# Side-chain substitutions in an antibody Fv against a DUF7683 domain

The target is a DUF7683 domain-containing protein from Flavobacteriaceae.

Target sequence (residues cited without a prefix): MKIIRMFDVFCKNSNQLVDEIVIPNLDVEVVKKLIDLKKGDINLYYQYEVKGKLKEHFENIGYNFQTDNFDYFLSCYQDN

Starting Fv (heavy chain H: and light chain L:, each numbered sequentially): VH: QVQLQESGPGLVAPSQSLSITCTVSGFSLTSSAVNWVRQPPGKGLEWLGMIRIGGGTTYNSALKSRLSISKDNSKSQVFLKMNSLHTDDTARYYCARRYFFSMDYWGQGTTLTVSS VL: DIVLTQSPASLSASVGETVTITCRASGNVGKQLAWYQQKQGKSPQLLVYYTDKLADGVPSRFSGSGSGTQYSLKINSLQPEDFGSYYCQHSFGRRWTFGGGTKLEIK

Folding the sequences together gives this model.
């Protein structure tokens, strides 16, 4: 069992999940400080929109976001 | 036009396994996630799980030990398997296309009866 | 997991009335809440997603609202075709959950 961290990419026109961008080494404790962390989300398992400080953080480490056409959410799932 | 259609065995004995196929058309499983939902007779809706575009899965926590969701992108098919069936698993089973954080297109559902 | 509690469990109303169905979450769901209508013998149909966005083809007499743990579906000027069951659903976190449902009967 493995937790996979990623950006879920939704097309604004269709609301379909059109891409998943794997984040191989997410610094969970840094990210928790950049968001309005949900009560009880100790392991950062909930979804958070990539905007504001969170967006700036990921841009600073080399990710690019085309937010005119897509919505991005920090997400995860458990790989079987 | 977007369509989902479930097919399954109809009647299964307790302790056996269930296999239901969702065949989709009008969209690609490489760019849409699919959910499974069931509804016991006269009862509410229960989410079972989801398969994402890359094949990752998430399951209802109460049922995860008995569930397996898989897909074949080239055949446009999603598969639900459930082991160790109980009479409480009698329900109508739906597949539904993910739409943002919801489900926009649903199949007609297929009925499973678990009876001795 | 976040549990959704719908109220009322059942409701009778006359054509032309306005009704409100509520959905209370055991934790904040970040506006990731949807509403479905299910008519007798039919598959569910999406009405509202992401709290307040109408799905395609849904009449404007339906509206959603809420934030945090409290969400509502409002149906203005009830029509005969509006009776049936209504479910809320959250998608916050890895696991999705439905509310228990509200049966709307036209009086």
């Amino acid at each position: 069992m493995k937790i996979i961290r990623m950006f879920d990419v939704f097309c604004k026109n269709s609301n379909q999940l059109v891409d998943e961008i794997v984040i191989p080494n997410l610094d969970v404790e840094v990210v928790k400080k950049l968001i309005d962390l949900k009560k009880g989300d100790i392991n950062l398992y909930y979804q958070y929109e990539v905007k504001g400080k969170l967006k700036e953080h990921f841009e600073n480490i080399g990710y690019n976001f085309q937010t005119d056409n897509f919505d991005y959410f920090l997400s995860c799932y458990q790989d079987n | 036009q977007v369509q989902l259609q479930e097919s399954g065995p109809g009647l299964v004995a307790p302790s056996q396994s269930l296999s239901i196929t969702c065949t989709v058309s009008g969209f690609s499983l490489t760019s849409s996630a699919v959910n499974w939902v069931r509804q016991p007779p006269g009862k509410g809706l229960e989410w079972l799980g989801m398969i994402r575009i890359g094949g990752g899965t998430t399951y209802n926590s109460a049922l995860k030990s008995r569930l397996s969701i898989s897909k074949d992108n080239s055949k446009s098919q999603v598969f639900l398997k459930m082991n160790s069936l109980h009479t409480d698993d009698t329900a109508r089973y739906y597949c539904a296309r993910r739409y943002f954080f919801s489900m926009d297109y649903w199949g007609q559902g297929t009925t499973l009866t678990v009876s001795s | 997991d976040i549990v959704l509690t719908q109220s009322p469990a059942s409701l009778s109303a006359s054509v032309g009335e306005t009704v409100t169905i509520t959905c209370r979450a055991s934790g904040n769901v970040g506006k990731q809440l949807a509403w479905y209508q299910q008519k007798q013998g039919k598959s569910p149909q999406l009405l509202v997603y992401y709290t307040d966005k109408l799905a395609d083809g849904v009449p404007s007499r339906f509206s959603g609202s809420g934030s945090g743990t409290q969400y509502s579906l409002k149906i203005n000027s009830l029509q005969p075709e509006d009776f049936g069951s209504y479910y809320c659903q959250h998608s916050f976190g890895r696991r999705w959950t439905f509310g228990g449902g509200t049966k709307l009967e036209i009086k």

All structures and binding effects here are computed predictions, and experiments might show otherwise.

## H:S31T + L:Q32E

H:Ser31 grazes the target's Gln16, Leu17 and Val18, while L:Gln32 hydrogen-bonds to Gln47. With both substitutions, predicted binding moves upward, and this mutant replaces the starting design as the reference.

H:Thr31 packs against Val18, and L:Glu32 keeps the Gln47 bond while adding a salt bridge to Lys38. Either the added methyl group or the charge pairing could account for the gain.

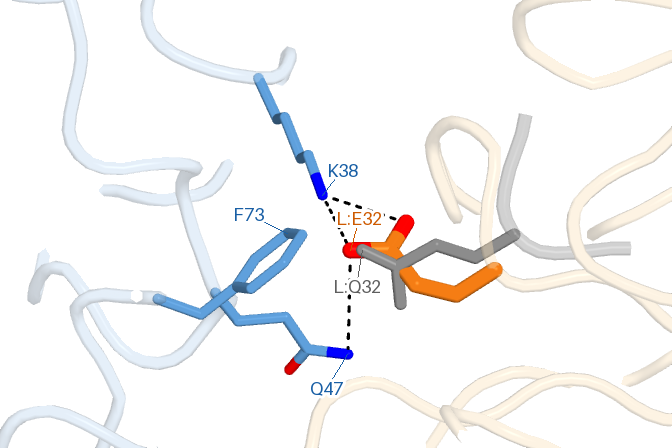
L:Q32E beside Lys38, Gln47 and Phe73, with the old side chain gray, the new one orange and target residues blue. Dashes in these pictures mark polar contacts in a single prediction; the text counts only contacts that most of the models share.

## H:F100V

H:Phe100, in CDR-H3, rests against Phe10, Asn15 and Phe73 and shares a backbone hydrogen bond with Asn15. Valine greatly weakens predicted affinity and is not kept.

The mutant has no reliable modelled pose. A small branched side chain probably cannot span the aromatic surface that the ring covers.

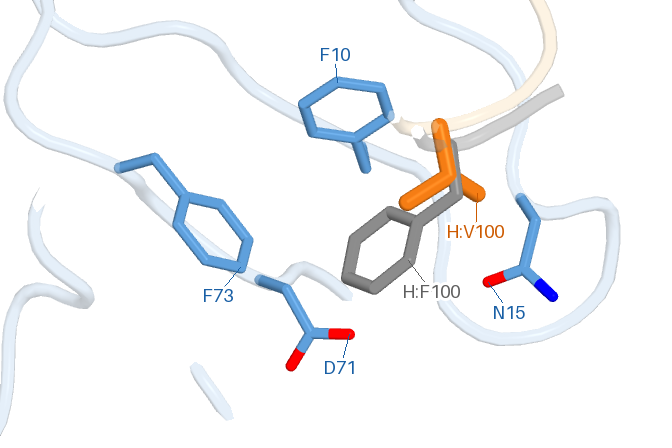
H:F100V near Phe10, Asn15, Asp71 and Phe73.

## L:G93L

L:Gly93, in CDR-L3, only brushes Gln47. The predicted effect of leucine is a large reduction in binding, so the reference stands.

Leucine packs against Tyr45 and Cys76, while H:Arg52 loses its salt bridge to Asp8 and H:Ile53 leaves Leu17. The branched side chain may shift the docking, though these contacts alone do not explain so large a penalty.

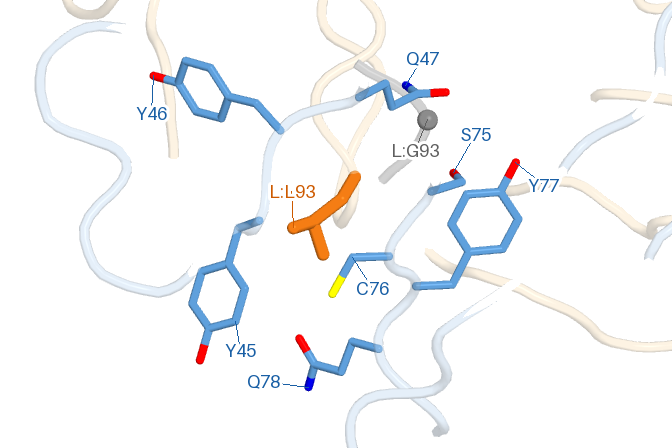
L:G93L among Tyr45, Gln47, Cys76 and Tyr77.

## H:Y59R + H:R98V

H:Tyr59 lies at the fringe, near Asn80, whereas H:Arg98 packs against Phe10 and makes a backbone hydrogen bond to Gln16. Computed against the reference, the pair is strongly negative for binding and is dropped.

H:Arg59 remains peripheral, but H:Val98 gives up both interactions. Shortening residue 98 is the likelier cause, although it is not isolated here.

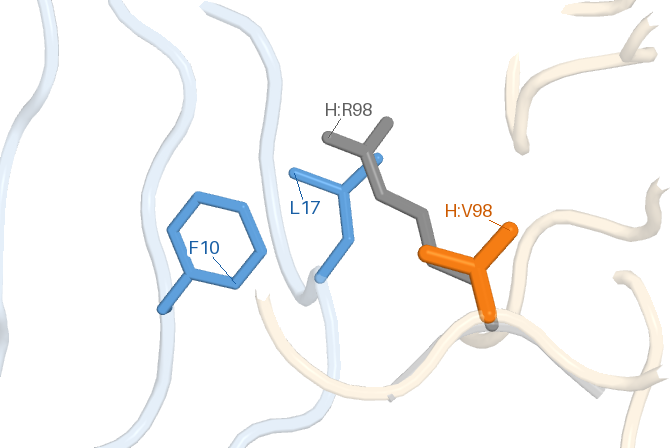
H:R98V near Phe10 and Leu17.

## H:R97Q + H:Y99I

H:Arg97 packs against Gln16, and H:Tyr99 both contacts and hydrogen-bonds to Asn15. Carrying these substitutions, the Fv is predicted to bind far worse, and neither is retained.

H:Gln97 scarcely reaches Gln16, H:Ile99 touches Asn15 without bonding to it, and H:Arg98 loses its backbone bond. Together they appear to loosen the hold on this polar target loop.

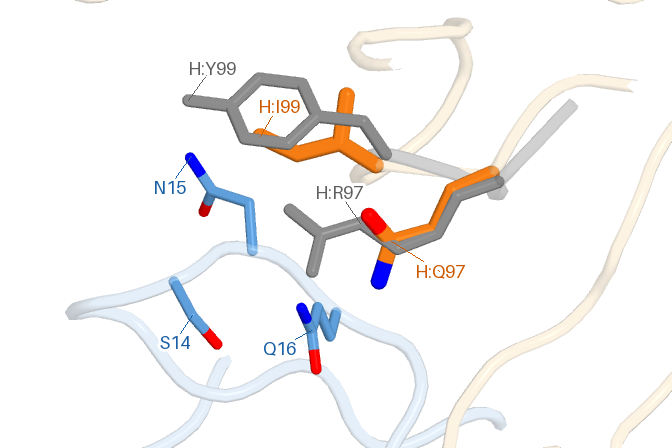
H:R97Q + H:Y99I beside Ser14, Asn15 and Gln16.

## L:S91D + L:G93M

L:Ser91 makes a backbone hydrogen bond to Gln47, which L:Gly93 lightly touches. With both replaced, the Fv is expected to bind better, and the mutant becomes the reference.

L:Asp91 keeps the backbone bond, L:Met93 lies against Tyr45, Cys76 and Tyr77, and L:Phe92 gains Tyr45. Unbranched methionine may fit where leucine does not, but the aspartate could also contribute. The H:Arg52 bridge to Asp8 is lost here too, so that loss alone cannot explain the leucine result.

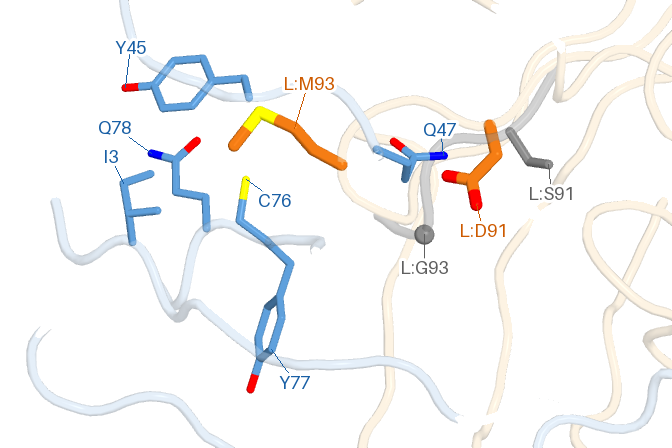
L:S91D + L:G93M near Tyr45, Gln47, Cys76 and Tyr77, with the old binder overlaid on the new pose.

## H:R98F

H:Arg98 now packs against Leu17 as well as Phe10, and its backbone bonds to Gln16. Predicted binding turns sharply downward with phenylalanine, so arginine stays.

The ring preserves all these interactions, leaving the loss poorly explained. Since valine also belongs to a poor mutant, arginine's charge or flexibility may matter more than hydrophobic contact.

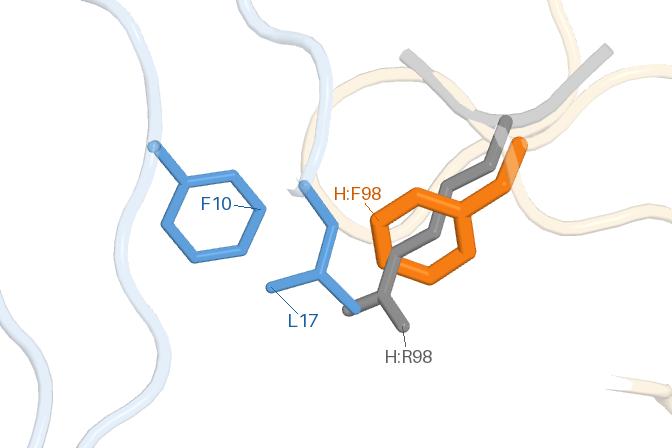
H:R98F beside Phe10 and Leu17.

## L:V29A + L:E32Q

In CDR-L1, L:Val29 grazes Lys38 and Tyr46, and L:Glu32 forms a salt bridge with Lys38. The pair leaves predicted affinity about as it is, and the reference is retained.

L:Ala29 has no persistent contact, while L:Gln32 hydrogen-bonds to Lys38. A neutral partner for the lysine seems adequate, unless the substitutions offset each other.

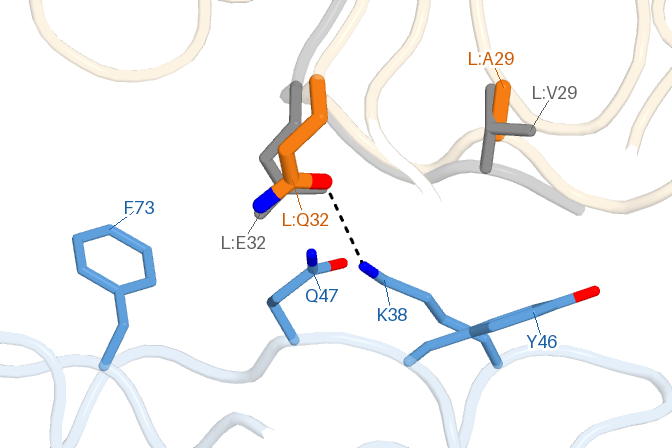
L:V29A + L:E32Q near Lys38, Tyr46 and Gln47.

## L:R94N

L:Arg94 packs against Met6 and Tyr77 and forms salt bridges with Asp8 and Glu20. The predicted effect of asparagine is an improvement, and this mutant is the new reference.

L:Asn94 hydrogen-bonds to Ser75 and the Cys76 backbone, while H:Arg52 regains Asp8 and Tyr77. The two arginines may have been competing for one acidic patch. A short amide would relieve that crowding and suits the polar groups of the target strand.

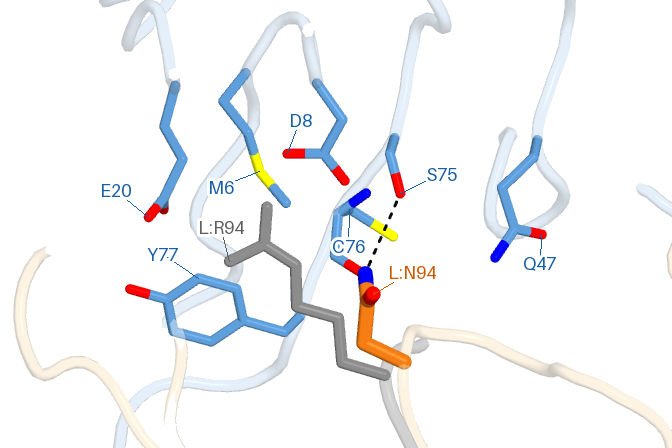
L:R94N near Asp8, Glu20, Ser75 and Cys76.

## H:F101Y

H:Phe101 packs against Phe10 and Phe73. Computed against the reference, tyrosine is negative for binding and is set aside.

It keeps both aromatic partners and reaches Gln47, but L:Tyr50 loses Phe73. The hydroxyl gains no hydrogen bond to the target, so burying it may be costly.

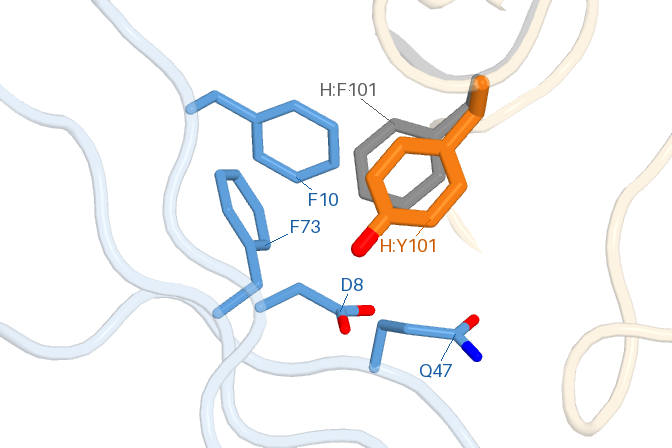
H:F101Y among Asp8, Phe10, Gln47 and Phe73.

## H:R97S + L:D91G

H:Arg97 rests against Gln16, and L:Asp91 now only skims Gln47. Carrying serine and glycine, the Fv is predicted to bind worse, so the reference holds.

L:Gly91 makes a backbone bond to Gln47, but H:Ser97 has no lasting contact, and both H:Ser32 and H:Arg98 lose their bonds to Gln16. Arginine may organize this region, although the glycine could share responsibility.

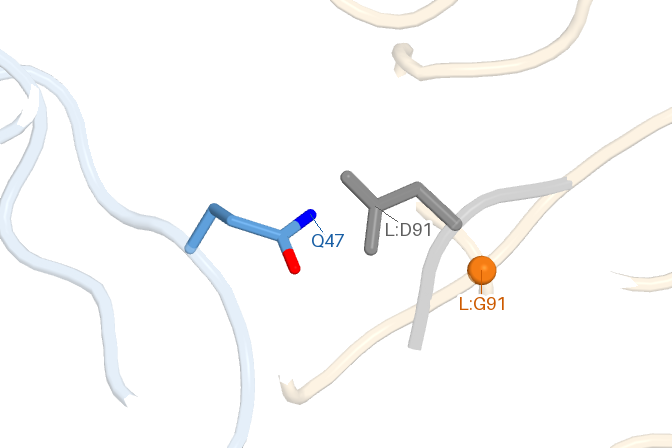
L:D91G beside Gln47.

## H:R52H + H:F100E

H:Arg52, in CDR-H2, forms salt bridges with Asp8 and Glu20 and packs against Tyr77. H:Phe100 covers Phe10, Asn15 and Phe73. If both are replaced, the Fv is expected to bind far worse, and the pair is discarded.

H:His52 hydrogen-bonds to Glu20 but makes no salt bridge, and H:Glu100 loses Phe73 while placing a charge against Phe10. Either change could be costly.

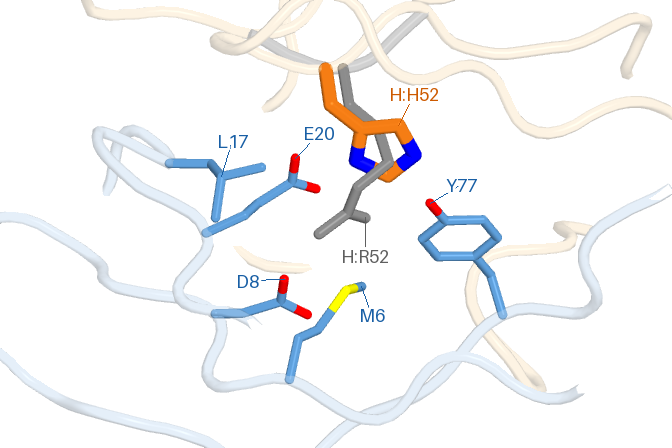
H:R52H near Asp8, Glu20 and Tyr77.

## L:M93Q + L:N94S

L:Met93 packs against Tyr45 and Cys76, and L:Asn94 bonds to Ser75 and the Cys76 backbone. The direction of predicted binding is downward, so both original residues remain.

L:Gln93 holds only Tyr45, and L:Ser94 loses the hydrogen bonds. Glutamine may be too polar for its site, serine too short, or both.

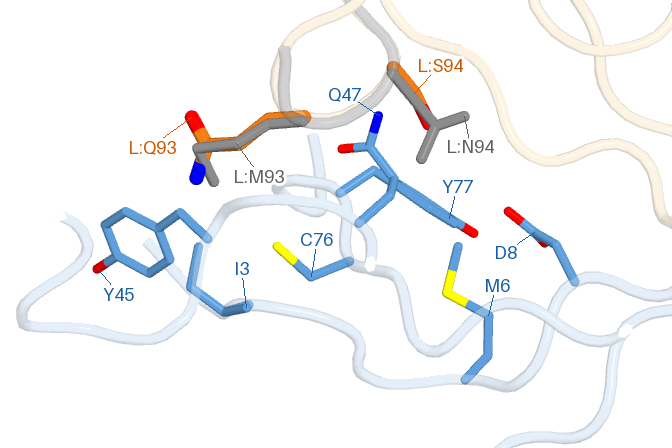
L:M93Q + L:N94S near Tyr45, Cys76 and Tyr77.

## H:Y99T

H:Tyr99 lies against Asn15 and hydrogen-bonds to it. Threonine weakens predicted affinity and is not adopted.

It bonds to Gln16 and the Asn15 backbone, but the packing against Asn15 disappears, as do the H:Ser32 bond to Gln16 and H:Ile53 contacts with Leu17 and Val18. New hydrogen bonds apparently cannot replace the ring's broad surface.

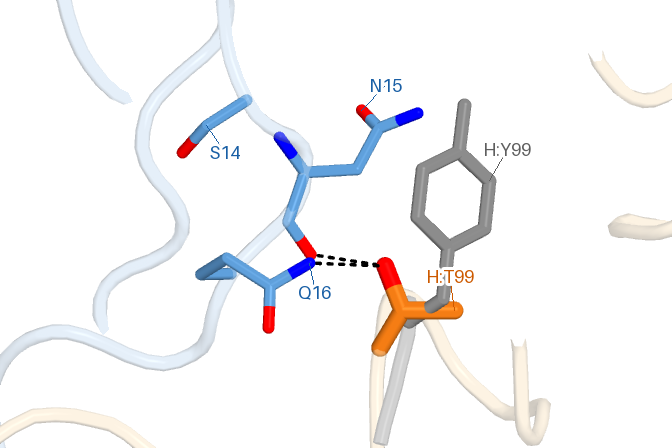
H:Y99T beside Ser14, Asn15 and Gln16.

## H:R97Y

H:Arg97 touches the target at Gln16. The predicted effect of tyrosine is a large reduction in binding, and the reference is unchanged.

Tyrosine makes no stable target contact. H:Ser32 loses Gln16 and H:Gly54 loses Glu20, while new contacts appear at Tyr77 and Gln78. This rearrangement suggests that arginine helps position the binding loops, consistent with the glutamine and serine mutants.

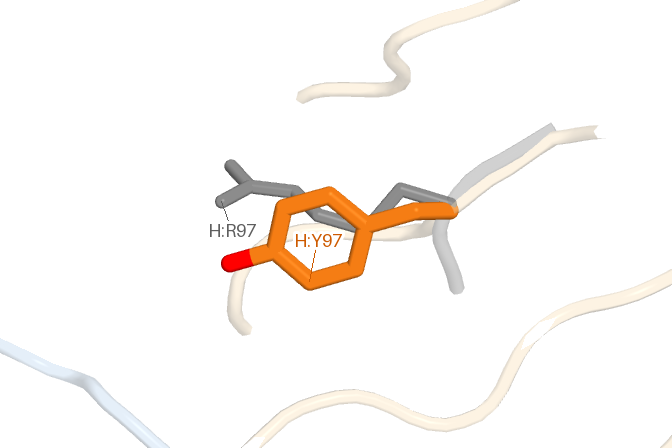
H:R97Y with the old binder overlaid on the new pose and no target residue close enough to draw.

## H:I53L + H:Y99N

H:Ile53 lies along Leu17, Val18, Asp19 and Glu20, and H:Tyr99 engages Asn15. The computed outcome is negative for binding relative to the reference, and neither substitution is kept.

Leucine retains the same partners, although neighboring H:Gly54 loses its backbone bond to Glu20. H:Asn99 touches Asn15 and bonds to the Ser14 and Gln16 backbones. Losing the tyrosine ring again is a plausible cause, but leucine may contribute.

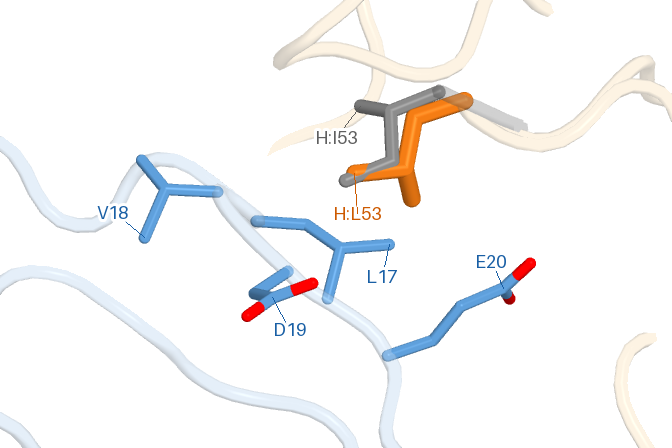
H:I53L along Leu17, Val18, Asp19 and Glu20.

## H:F101W + L:N94F

H:Phe101 meets Phe10 and Phe73, while L:Asn94 bonds to Ser75 and Cys76. Carrying these larger side chains, the Fv is predicted to bind far worse, so the reference stands.

H:Trp101 extends to Gln47, as tyrosine does. L:Phe94 trades its hydrogen bonds for contact with Tyr77, and L:Met93 loses Cys76. Crowding and lost polar pairing are both possible causes.

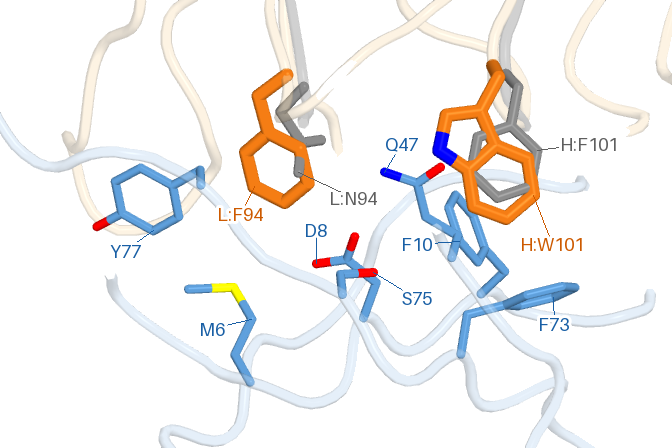
H:F101W + L:N94F near Phe10, Phe73, Ser75 and Tyr77.

## H:R52I

H:Arg52 pairs with Asp8 and Glu20 and rests against Tyr77. If isoleucine takes its place, the Fv is expected to bind far worse, and arginine is retained.

Isoleucine merely touches Glu20, and both H:Ile53 and H:Gly54 lose their hold on that residue. As with histidine, the acidic patch probably misses a long, positively charged partner.

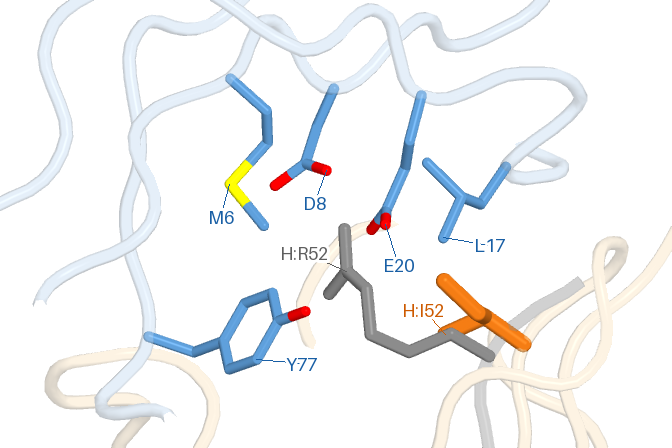
H:R52I near Asp8, Glu20 and Tyr77.

## What the target favors

The best design carries H:S31T + L:Q32E + L:S91D + L:G93M + L:R94N. It has a confidently modelled interface and is predicted to bind far better than the starting Fv.

Final Fv: VH: QVQLQESGPGLVAPSQSLSITCTVSGFSLTTSAVNWVRQPPGKGLEWLGMIRIGGGTTYNSALKSRLSISKDNSKSQVFLKMNSLHTDDTARYYCARRYFFSMDYWGQGTTLTVSS VL: DIVLTQSPASLSASVGETVTITCRASGNVGKELAWYQQKQGKSPQLLVYYTDKLADGVPSRFSGSGSGTQYSLKINSLQPEDFGSYYCQHDFMNRWTFGGGTKLEIK

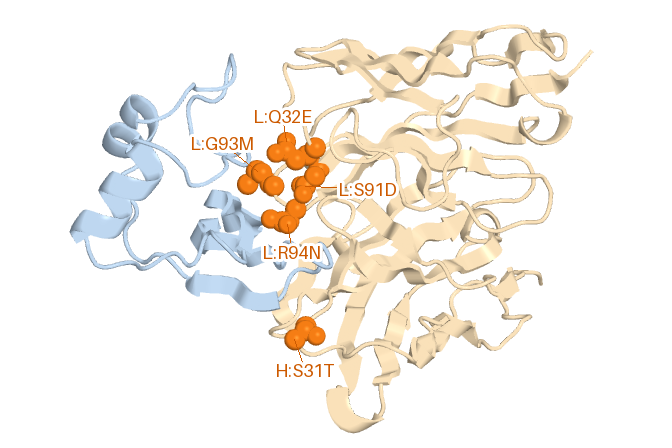
The final complex, with the target pale blue, the binder pale orange and side chains that differ from the start as orange spheres.

The predictions favor an interface carried by CDR-H3, with H:Phe100 and H:Phe101 against the target's Phe10 and Phe73, H:Tyr99 against Asn15, and arginines at H:97 and H:98 near Gln16 and Leu17. Beside it, H:Arg52 supplies the positive charge for Asp8 and Glu20, and H:Ile53 covers the adjoining strand.

On the light chain, they favor a short amide at L:94 for Ser75 and Cys76 and, less certainly, methionine at L:93 for Tyr45 and Cys76. Lys38 appears to accept either glutamate or glutamine at L:32. The separate contributions of H:Thr31 and L:Asp91 remain unresolved.

The predictions disfavor removing the heavy-chain arginines at 52, 97 and 98, shrinking H:99 or H:100, enlarging H:101, placing leucine at L:93, and crowding the acidic patch with another arginine at L:94.